# Design review: a nanobody against 4a-hydroxytetrahydrobiopterin dehydratase

This site on 4a-hydroxytetrahydrobiopterin dehydratase poses a problem of mixed chemistry. Its largely helical surface sets leucine, valine and methionine among glutamates, lysines and glutamines, so a binder that covers the nonpolar patches must also accommodate polar groups that are costly to take out of water. All structures and binding effects described here are computed predictions, and none has been measured.

Target sequence: MTISAIWRFTGSANTASHSQKVVMILNEQQRKQLLQPLINKGWKMVEGRDAIRKNLQFKNFSEAFGFMTQVAMCAEKMNHHPEWFNVYNKIEVTLSSHDVNGLSERDVELASYIEKLSN

Starting nanobody (VHH, 122 residues): EVQLLESGGGEVQPGGSLRLSCAASGFTFGRNSMSWYRQAPGKQREWVSVIFLFGFTYYAESVKGRFTISRDNAKNTLYLQMSSLRAEDTAVYYCTSLVLVDRVTNEYVYYWGQGTLVTVKP

A model of the two together, with the target as the first chain:
């Protein structure tokens, strides 16, 4: 699916910028080209939800918590936060955009940051 | 108010290069992802590339290795360096941004520029 927009002027008569209330759900092209690379790195679609999940394991609790702290700071800067569950050195991270009930570019960015930190 | 103004389009021979620019204003440029989309005559608009807040870049398979997205936060300008251009790259290219406009309500607005025409002659 392409992003479809009804044109609206967002400024003065001399500007051509356009805005719309957002359909942020990833379209088919974005899923093939943004999401599939994450799937290839071990992210999985959650059954029954438009969400991705990855299980991570660290050497010990300190490393798991340090990782979570780094992710939390990124999430706060983005105003976009994971669902996650931690027991000792294991973390289950689930990403979805609740405001649109599905996957958006924000989930891809946060997942990309998680991949950078855990590799 | 948010404004996005593309420039740098024009006619080019196959195998040539162009650099597109998008001057942005009215929002905190370095805190939002920026994207390029394109629309060829008679076709639906397609995603070309994104540069994320933290610098990650992604490309559509059709342009990977030939196009480079970048931005200069000091100049509030997004770029698309296009090389090895082909006839199928002929399109109007649009600069876009998904802008967080209200942190309390988590409201986002998707903005588009007017577009700049790239023509790759057969």
């Amino acid at each position: 699916m392409t992003i479809s927009a009804i044109w609206r002027f967002t400024g003065s008569a001399n500007t051509a910028s356009h805005s719309q209330k957002v359909v942020m759900i990833l379209n088919e092209q974005q899923r093939k080209q943004l999401l599939q690379p994450l799937i290839n790195k071990g992210w999985k679609m959650v059954e029954g939800r438009d969400a991705i999940r990855k299980n991570l394991q660290f050497k010990n609790f300190s490393e798991a918590f340090g990782f979570m702290t780094q992710v939390a700071m990124c999430a706060e800067k983005m105003n976009h936060h994971p669902e996650w569950f931690n027991v000792y050195n294991k973390i289950e991270v689930t990403l979805s955009s609740h405001d649109v009930n599905g996957l958006s570019e924000r989930d891809v960015e946060l997942a990309s940051y998680i991949e950078k930190l855990s590799n | 108010e948010v404004q996005l103004l593309e420039s740098g389009g024009g006619e080019v021979q196959p195998g040539g290069s162009l650099r597109l620019s998008c001057a942005a204003s009215g929002f905190t440029f370095g805190r939002n992802s920026m994207s390029w989309y394109r629309q060829a005559p008679g076709k639906q608009r397609e995603w070309v590339s994104v540069i994320f807040l933290f610098g990650f870049t992604y490309y559509a398979e059709s342009v990977k290795g030939r196009f480079t997205i970048s931005r200069d936060n000091a100049k509030n300008t997004l770029y698309l360096q296009m090389s090895s251009l082909r006839a199928e790259d002929t399109a109007v290219y649009y600069c876009t941004s998904l802008v967080l406009v209200d942190r309390v309500t988590n409201e986002y607005v998707y903005y588009w520029g007017q577009g700049t025409l790239v023509t790759v002659k057969p």

Numbering runs sequentially along each chain and follows no antibody scheme. In the starting model, the binder's CDR2 lies along the target's helical stretch from E105 to K116, and CDR3 reaches the target's loop residue N79 and its N-terminal region. Framework residues Y37 and W47 meet the target between Q29 and L34. Every mutation is in the binder, and each variant is built on the running best and compared with it.

## R31W+F56Y+Y58N+R103S

R31 in CDR1 hydrogen bonds to the backbone of target K77. In CDR2, F56 rests against target S112, Y113 and K116, while Y58 touches L34 and hydrogen bonds to S112. R103 in CDR3 bonds to target N79 and the E76 backbone.

The predicted consequence of these mutations is greatly weakened binding. No reliable complex emerges, and the starting design stays. Losing the ring at position 58 is one plausible cause, but the four effects cannot be separated.

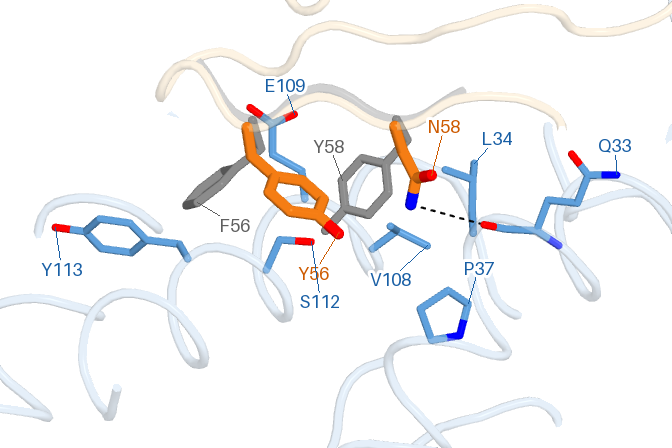
Y58N and F56Y near target L34, V108, S112 and Y113, with old side chains in gray, new ones in orange and target residues in blue. Dashes in these pictures mark polar contacts in a single prediction; the discussion ignores those that don't recur across predictions.

## Y58F

This CDR2 mutation removes the hydroxyl from Y58, which hydrogen bonds to target S112 and leans on L34. In the prediction, the variant behaves as a binder equivalent to the running best, and it is not carried forward.

F58 keeps target L34 and adds V108. The hydrogen bond appears dispensable, or else the added nonpolar contact makes up for it.

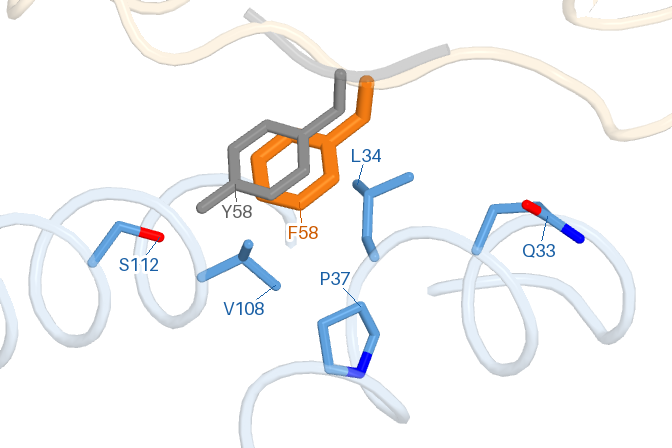
Y58F beside target Q33, L34, V108 and S112.

## L53Q

L53 in CDR2 touches target K77 and bonds to E109 through its own backbone. With L53Q, predicted affinity holds steady, and the running best is unchanged.

Q53 gives up the K77 contact but keeps the backbone bond, and binder S33 gains a hydrogen bond to target E105. The leucine side chain probably contributes little that cannot be replaced.

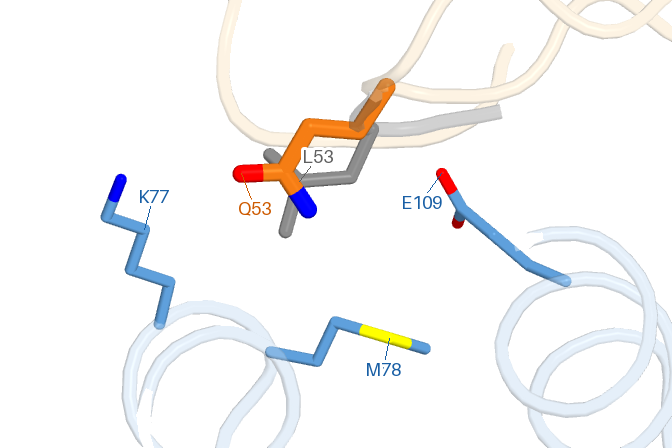
L53Q with target K77, M78 and E109.

## S35Y+F52L+Y58V+R103E

S35 in CDR1 only grazes target E105, whereas F52 in CDR2 lies against E105, V108 and E109. Binder Y58 contacts target L34 and S112, and R103 bonds to target E76 and N79. The set is evaluated for its effect on binding, and the computed call is strongly unfavorable.

The variant has no dependable placement on the target and is dropped. Two aromatic rings disappear, a small side chain grows and a charge reverses, and any of these could be responsible.

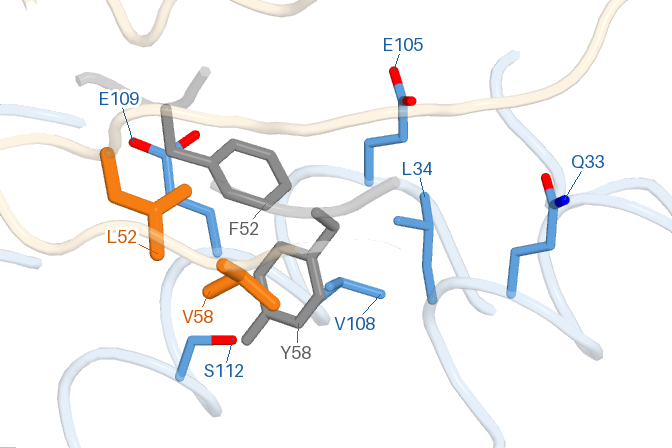
F52L and Y58V among target L34, E105, V108, E109 and S112.

## V104A

V104 sits in CDR3 and makes no consistent contact with the target. If V104A is introduced, the predicted verdict for binding is no change.

Alanine makes no lasting contact either, which suggests that this side chain lies outside the interface. The running best keeps valine.

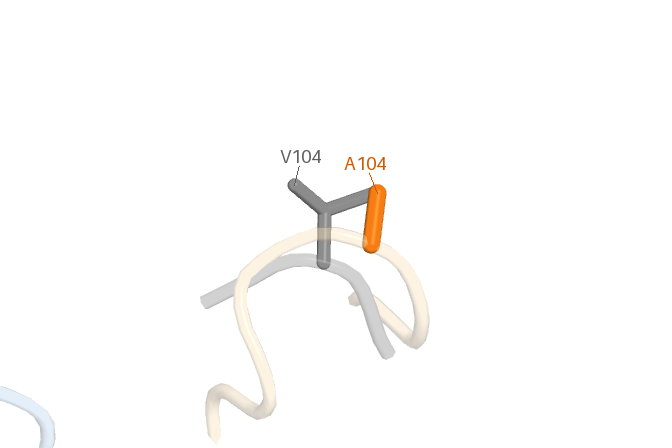
V104A, with no target residue near enough to draw.

## E107R

This mutation reverses the charge of a CDR3 residue that forms a salt bridge with target K21. The predicted consequence is preserved binding, and the variant is not adopted.

R107 merely brushes target F9, and the binder shifts. Binder Y110 and W112 lose their backbone bonds to target Q20 and H18, Y111 leaves target S19, and Y110 gains target V23. These N-terminal contacts seem to be exchangeable at little cost.

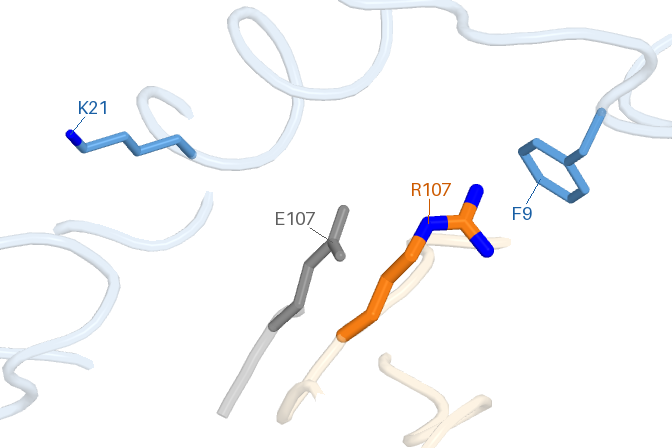
E107R with target F9 and K21.

## F52E

An acidic side chain replaces the CDR2 ring that covers target E105, V108 and E109. The variant behaves as a severely compromised binder in the prediction and is discarded.

No credible bound arrangement is found. Glutamate probably fails on two counts: it offers less nonpolar surface to V108, and it brings a negative charge between two target glutamates.

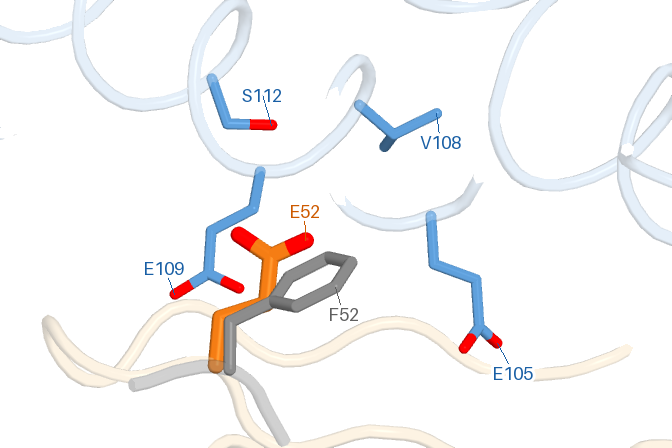
F52E facing target E105, V108, E109 and S112.

## F52D+L53I+N106Y+Y110F

In CDR2, F52 covers target E105, V108 and E109, and L53 contacts K77 and E109. In CDR3, N106 hydrogen bonds to target N79, while Y110 touches V22 and pairs backbones with Q20. With these mutations, predicted affinity falls sharply.

The modelled complex is too uncertain to interpret, and the variant is rejected. By analogy with F52E, the aspartate is the leading suspect, although its effect is not isolated.

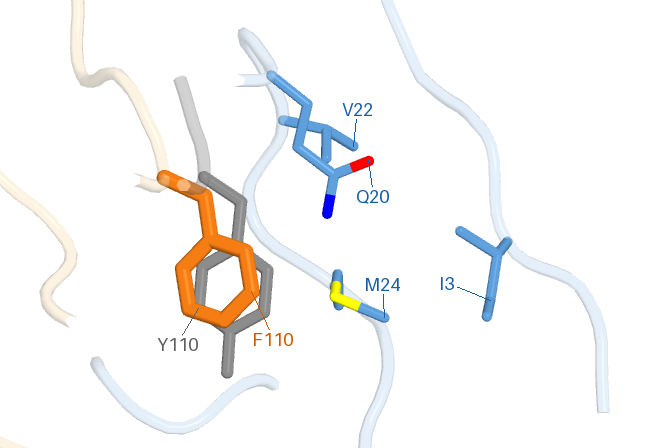
Y110F near target I3, Q20, V22 and M24.

## V109R

V109 in CDR3 makes only glancing contact with target S19, Q20 and V22. When V109R is evaluated for binding, the computed call is neutral, so valine stays.

R109 just reaches target K21. Binder W112 gains a backbone bond to target S17, and R31 loses its bond to target K77. The position is probably exposed enough for a long, charged side chain to remain solvated.

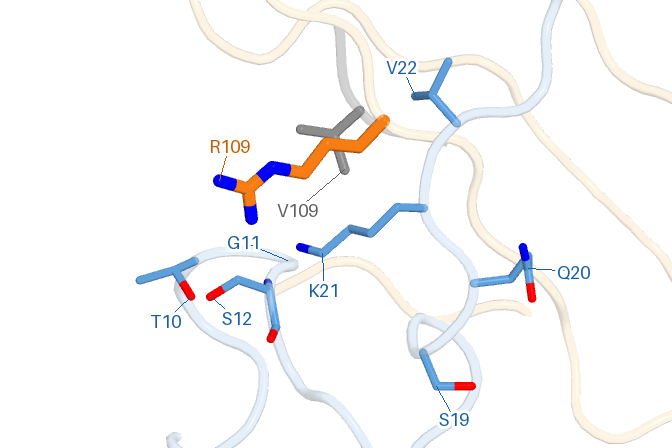
V109R alongside target S19, Q20, K21 and V22.

## Y58L

Leucine replaces the CDR2 tyrosine that touches target L34 and hydrogen bonds to S112. If Y58L is introduced, the predicted verdict is severe impairment, and the running best stands.

The binder finds no well-defined position. Since phenylalanine is tolerated, the missing hydroxyl is an unlikely explanation. The site appears to need the reach and flat face of an aromatic ring, which a branched hydrophobic side chain cannot supply.

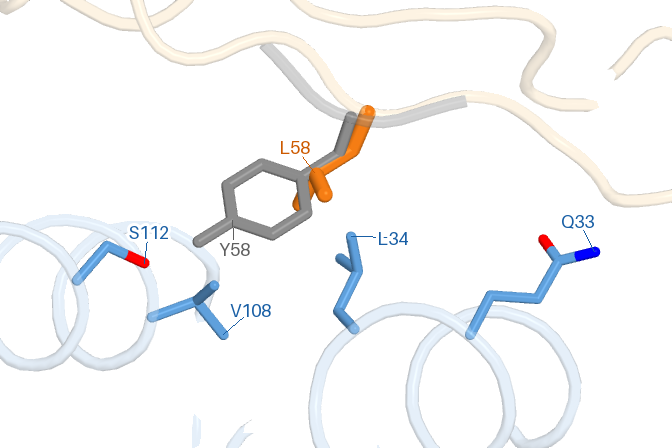
Y58L with target Q33, L34, V108 and S112.

## T57I

T57 lies between F56 and Y58 in CDR2 and has no persistent target contact. The predicted consequence of T57I is strengthened binding, and this variant becomes the running best.

I57 has no persistent contact either, while binder W47 and L98 lose their packing against target Q33 and M24, respectively. The contacts do not explain the gain, though an effect on CDR2 conformation is conceivable.

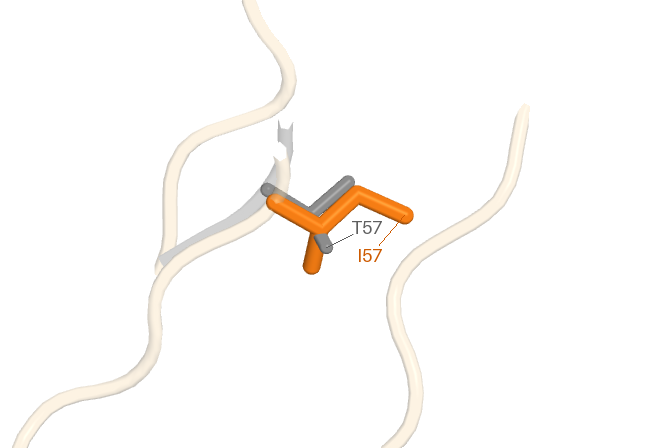
T57I, with no target residue within drawing distance.

## Y111F

In the T57I design, Y111 of CDR3 hydrogen bonds to target R8 and lies against R8 and T10. The Y111F variant is predicted to behave much like the running best and is not retained.

F111 rests on target S19 instead. As with E107R, trading partners in the target's N-terminal region seems to matter little.

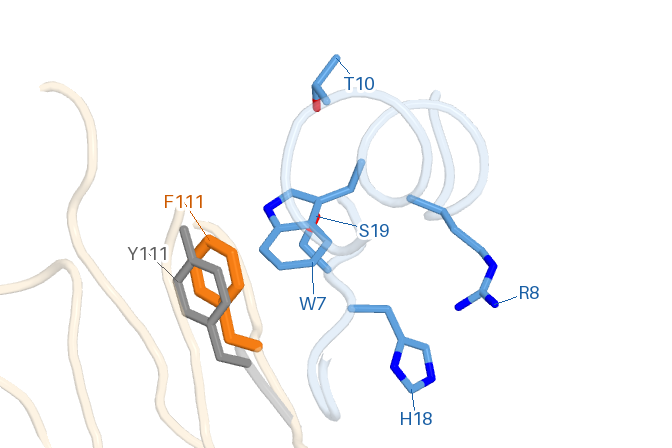
Y111F among target W7, R8, T10, H18 and S19.

## F54W

F54 in CDR2 nestles among target C74, K77, M78 and E109, and its backbone bonds to E109. When the ring is enlarged to tryptophan, predicted affinity falls, so phenylalanine stays.

W54 keeps the backbone bond and reaches target Y113, but loses M78. The larger indole may be unable to sit as snugly against the methionine.

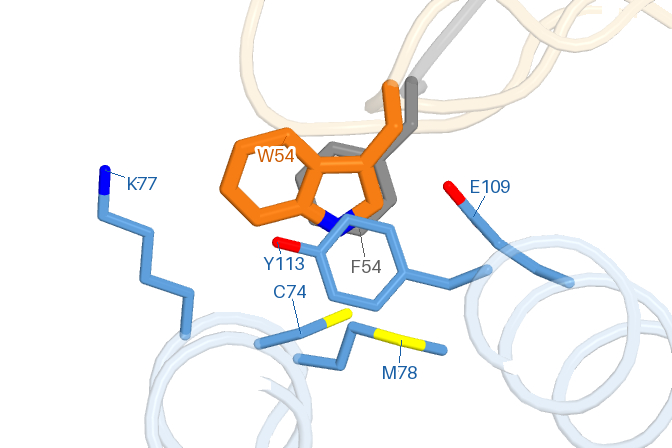
F54W with target C74, K77, M78, E109 and Y113.

## F52P+F56Y+Y108F+V109A

F52 and F56 cover the target helix from E105 to K116. In CDR3, Y108 bonds to the backbone of target M78 and touches R106, while V109 now touches target R8. The computed call on this combination is strongly unfavorable, and it is set aside.

P52 retains only target E109. Y56 touches target K116 and bonds to S112 through its backbone, F108 keeps R106, and A109 skims V22. Binder F54 loses packing on target E109, and Y58 and R103 each lose a hydrogen bond, while S33, W47 and W112 gain contacts. Poorer coverage of the helix is a likely cause, though no single mutation can be blamed.

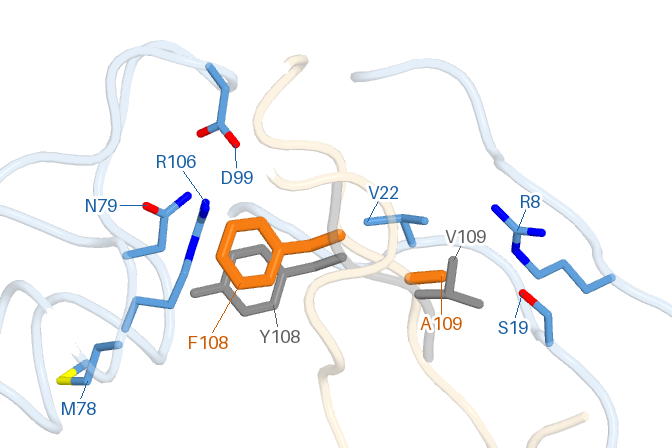
Y108F and V109A near target R8, V22, M78 and R106.

## Y108W

This mutation enlarges the CDR3 ring that leans on target R106 and removes the hydroxyl available to the M78 backbone. If Y108W is introduced, the predicted verdict is improvement. The running best now carries T57I+Y108W.

W108 lies against target M24, M78 and R106, and binder R103 gains a hydrogen bond to target N79. The broad indole plausibly suits the flexible, polarizable methionines well enough to outweigh the tyrosine's lost hydrogen bond.

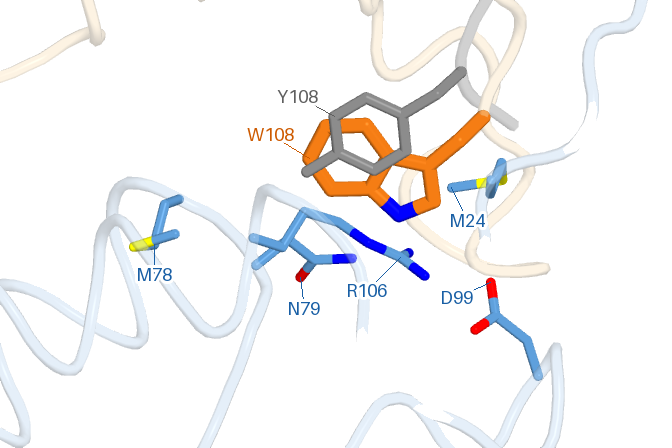
Y108W among target M24, M78, N79, D99 and R106.

## L53Q+Y58F+N106K+E107R

In the running best, L53 bonds through its backbone to target E109, Y58 contacts target L34 and S112, and N106 bonds to target N79. E107 has no regular partner. The predicted consequence is strengthened binding, and all four mutations are carried forward.

Q53 keeps the backbone bond, F58 covers target L34 and V108, K106 grazes target N79, H81 and D99, and R107 remains unpaired. The binder shifts, bringing S33 and L98 onto target E105 and W47 onto Q33, while E61 and R103 lose hydrogen bonds. L53Q, Y58F and E107R are each neutral on the starting design, so the gain could come from N106K, the combination or the changed background.

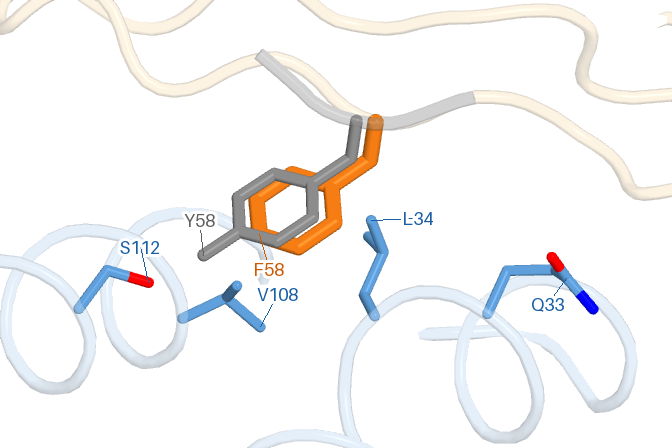
Y58F next to target Q33, L34, V108 and S112.

## F52K

F52 still covers target E105, V108 and E109, and this mutation puts a positive charge in its place. The variant behaves as a badly compromised binder in the prediction and is not kept.

No trustworthy complex results, even though lysine could in principle pair with the glutamates. Complementary charge apparently cannot replace the ring's packing.

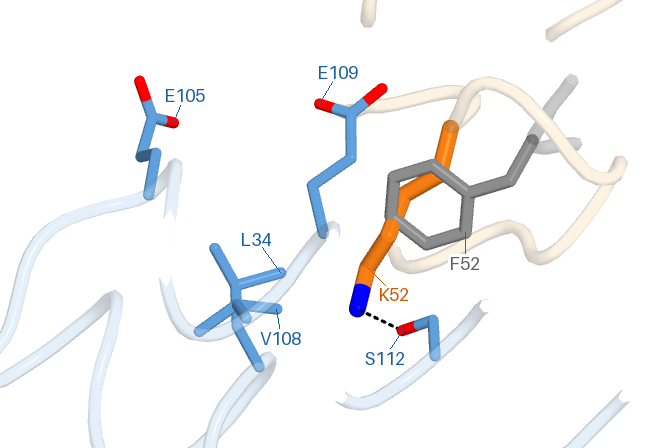
F52K with target L34, E105, V108, E109 and S112.

## F52E on the updated background

Glutamate again replaces the ring lying on target E105, V108 and E109, this time alongside the accumulated mutations. Predicted affinity falls steeply, and F52 is retained.

Once more the binder has no reliable placement. The gains elsewhere do not seem to lessen its dependence on this ring.

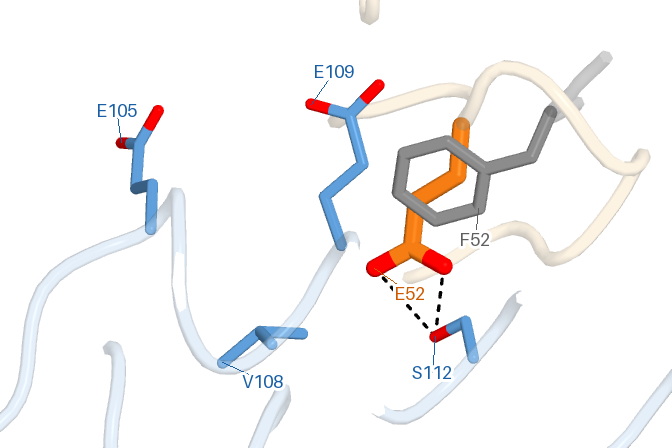
F52E in the updated design, beside target E105, V108, E109 and S112.

## L53Q+T57I+Y58F+N106K+E107R+Y108W

The overall best design carries these six mutations. It is predicted to bind far better than the starting nanobody, and its interface is modelled with confidence.

Final sequence: EVQLLESGGGEVQPGGSLRLSCAASGFTFGRNSMSWYRQAPGKQREWVSVIFQFGFIFYAESVKGRFTISRDNAKNTLYLQMSSLRAEDTAVYYCTSLVLVDRVTKRWVYYWGQGTLVTVKP

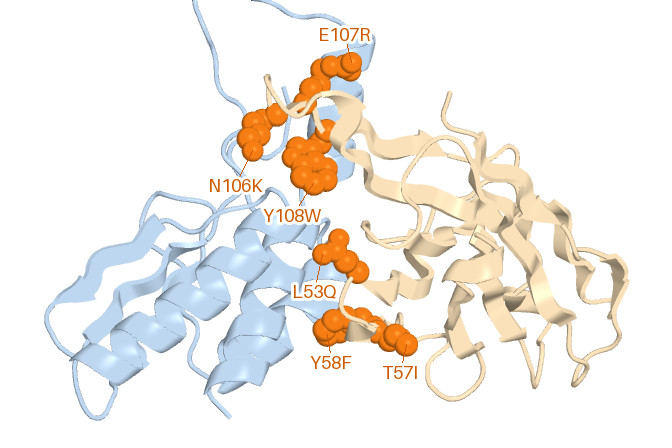
The whole final complex, with the target in pale blue, the binder in pale orange and side chains that differ from the start as orange spheres.

## What this target wants from a binder

The predictions favor an aromatic CDR2 face along the target helix from E105 to K116, with backbone hydrogen bonds from binder positions 53 and 54 to target E109. Phenylalanine is favored at binder position 52, where it covers target V108 and the flanking glutamates. Position 58 needs a ring against target L34 but can do without a hydroxyl, and position 54 prefers phenylalanine to tryptophan. F56 covers target S112, Y113 and K116, and framework Y37 and W47 hold the region from Q29 to L34, although no variant isolates their contributions.

In CDR3, the predictions favor tryptophan at position 108, which lies against target M24, N79 and R106 in the final model. They also favor isoleucine at CDR2 position 57, for reasons the contacts leave open, and Q53, F58, K106 and R107 as a group. Binder positions 104, 107, 109 and 111 tolerate the single mutations tried and look like the freest to vary.

The changes that the predictions disfavor most clearly are a charge of either sign at position 52 and leucine in place of the ring at 58, followed by extra bulk at 54. Despite the charges on this surface, the modelled binder gives up several hydrogen bonds and a salt bridge far more readily than its aromatic packing.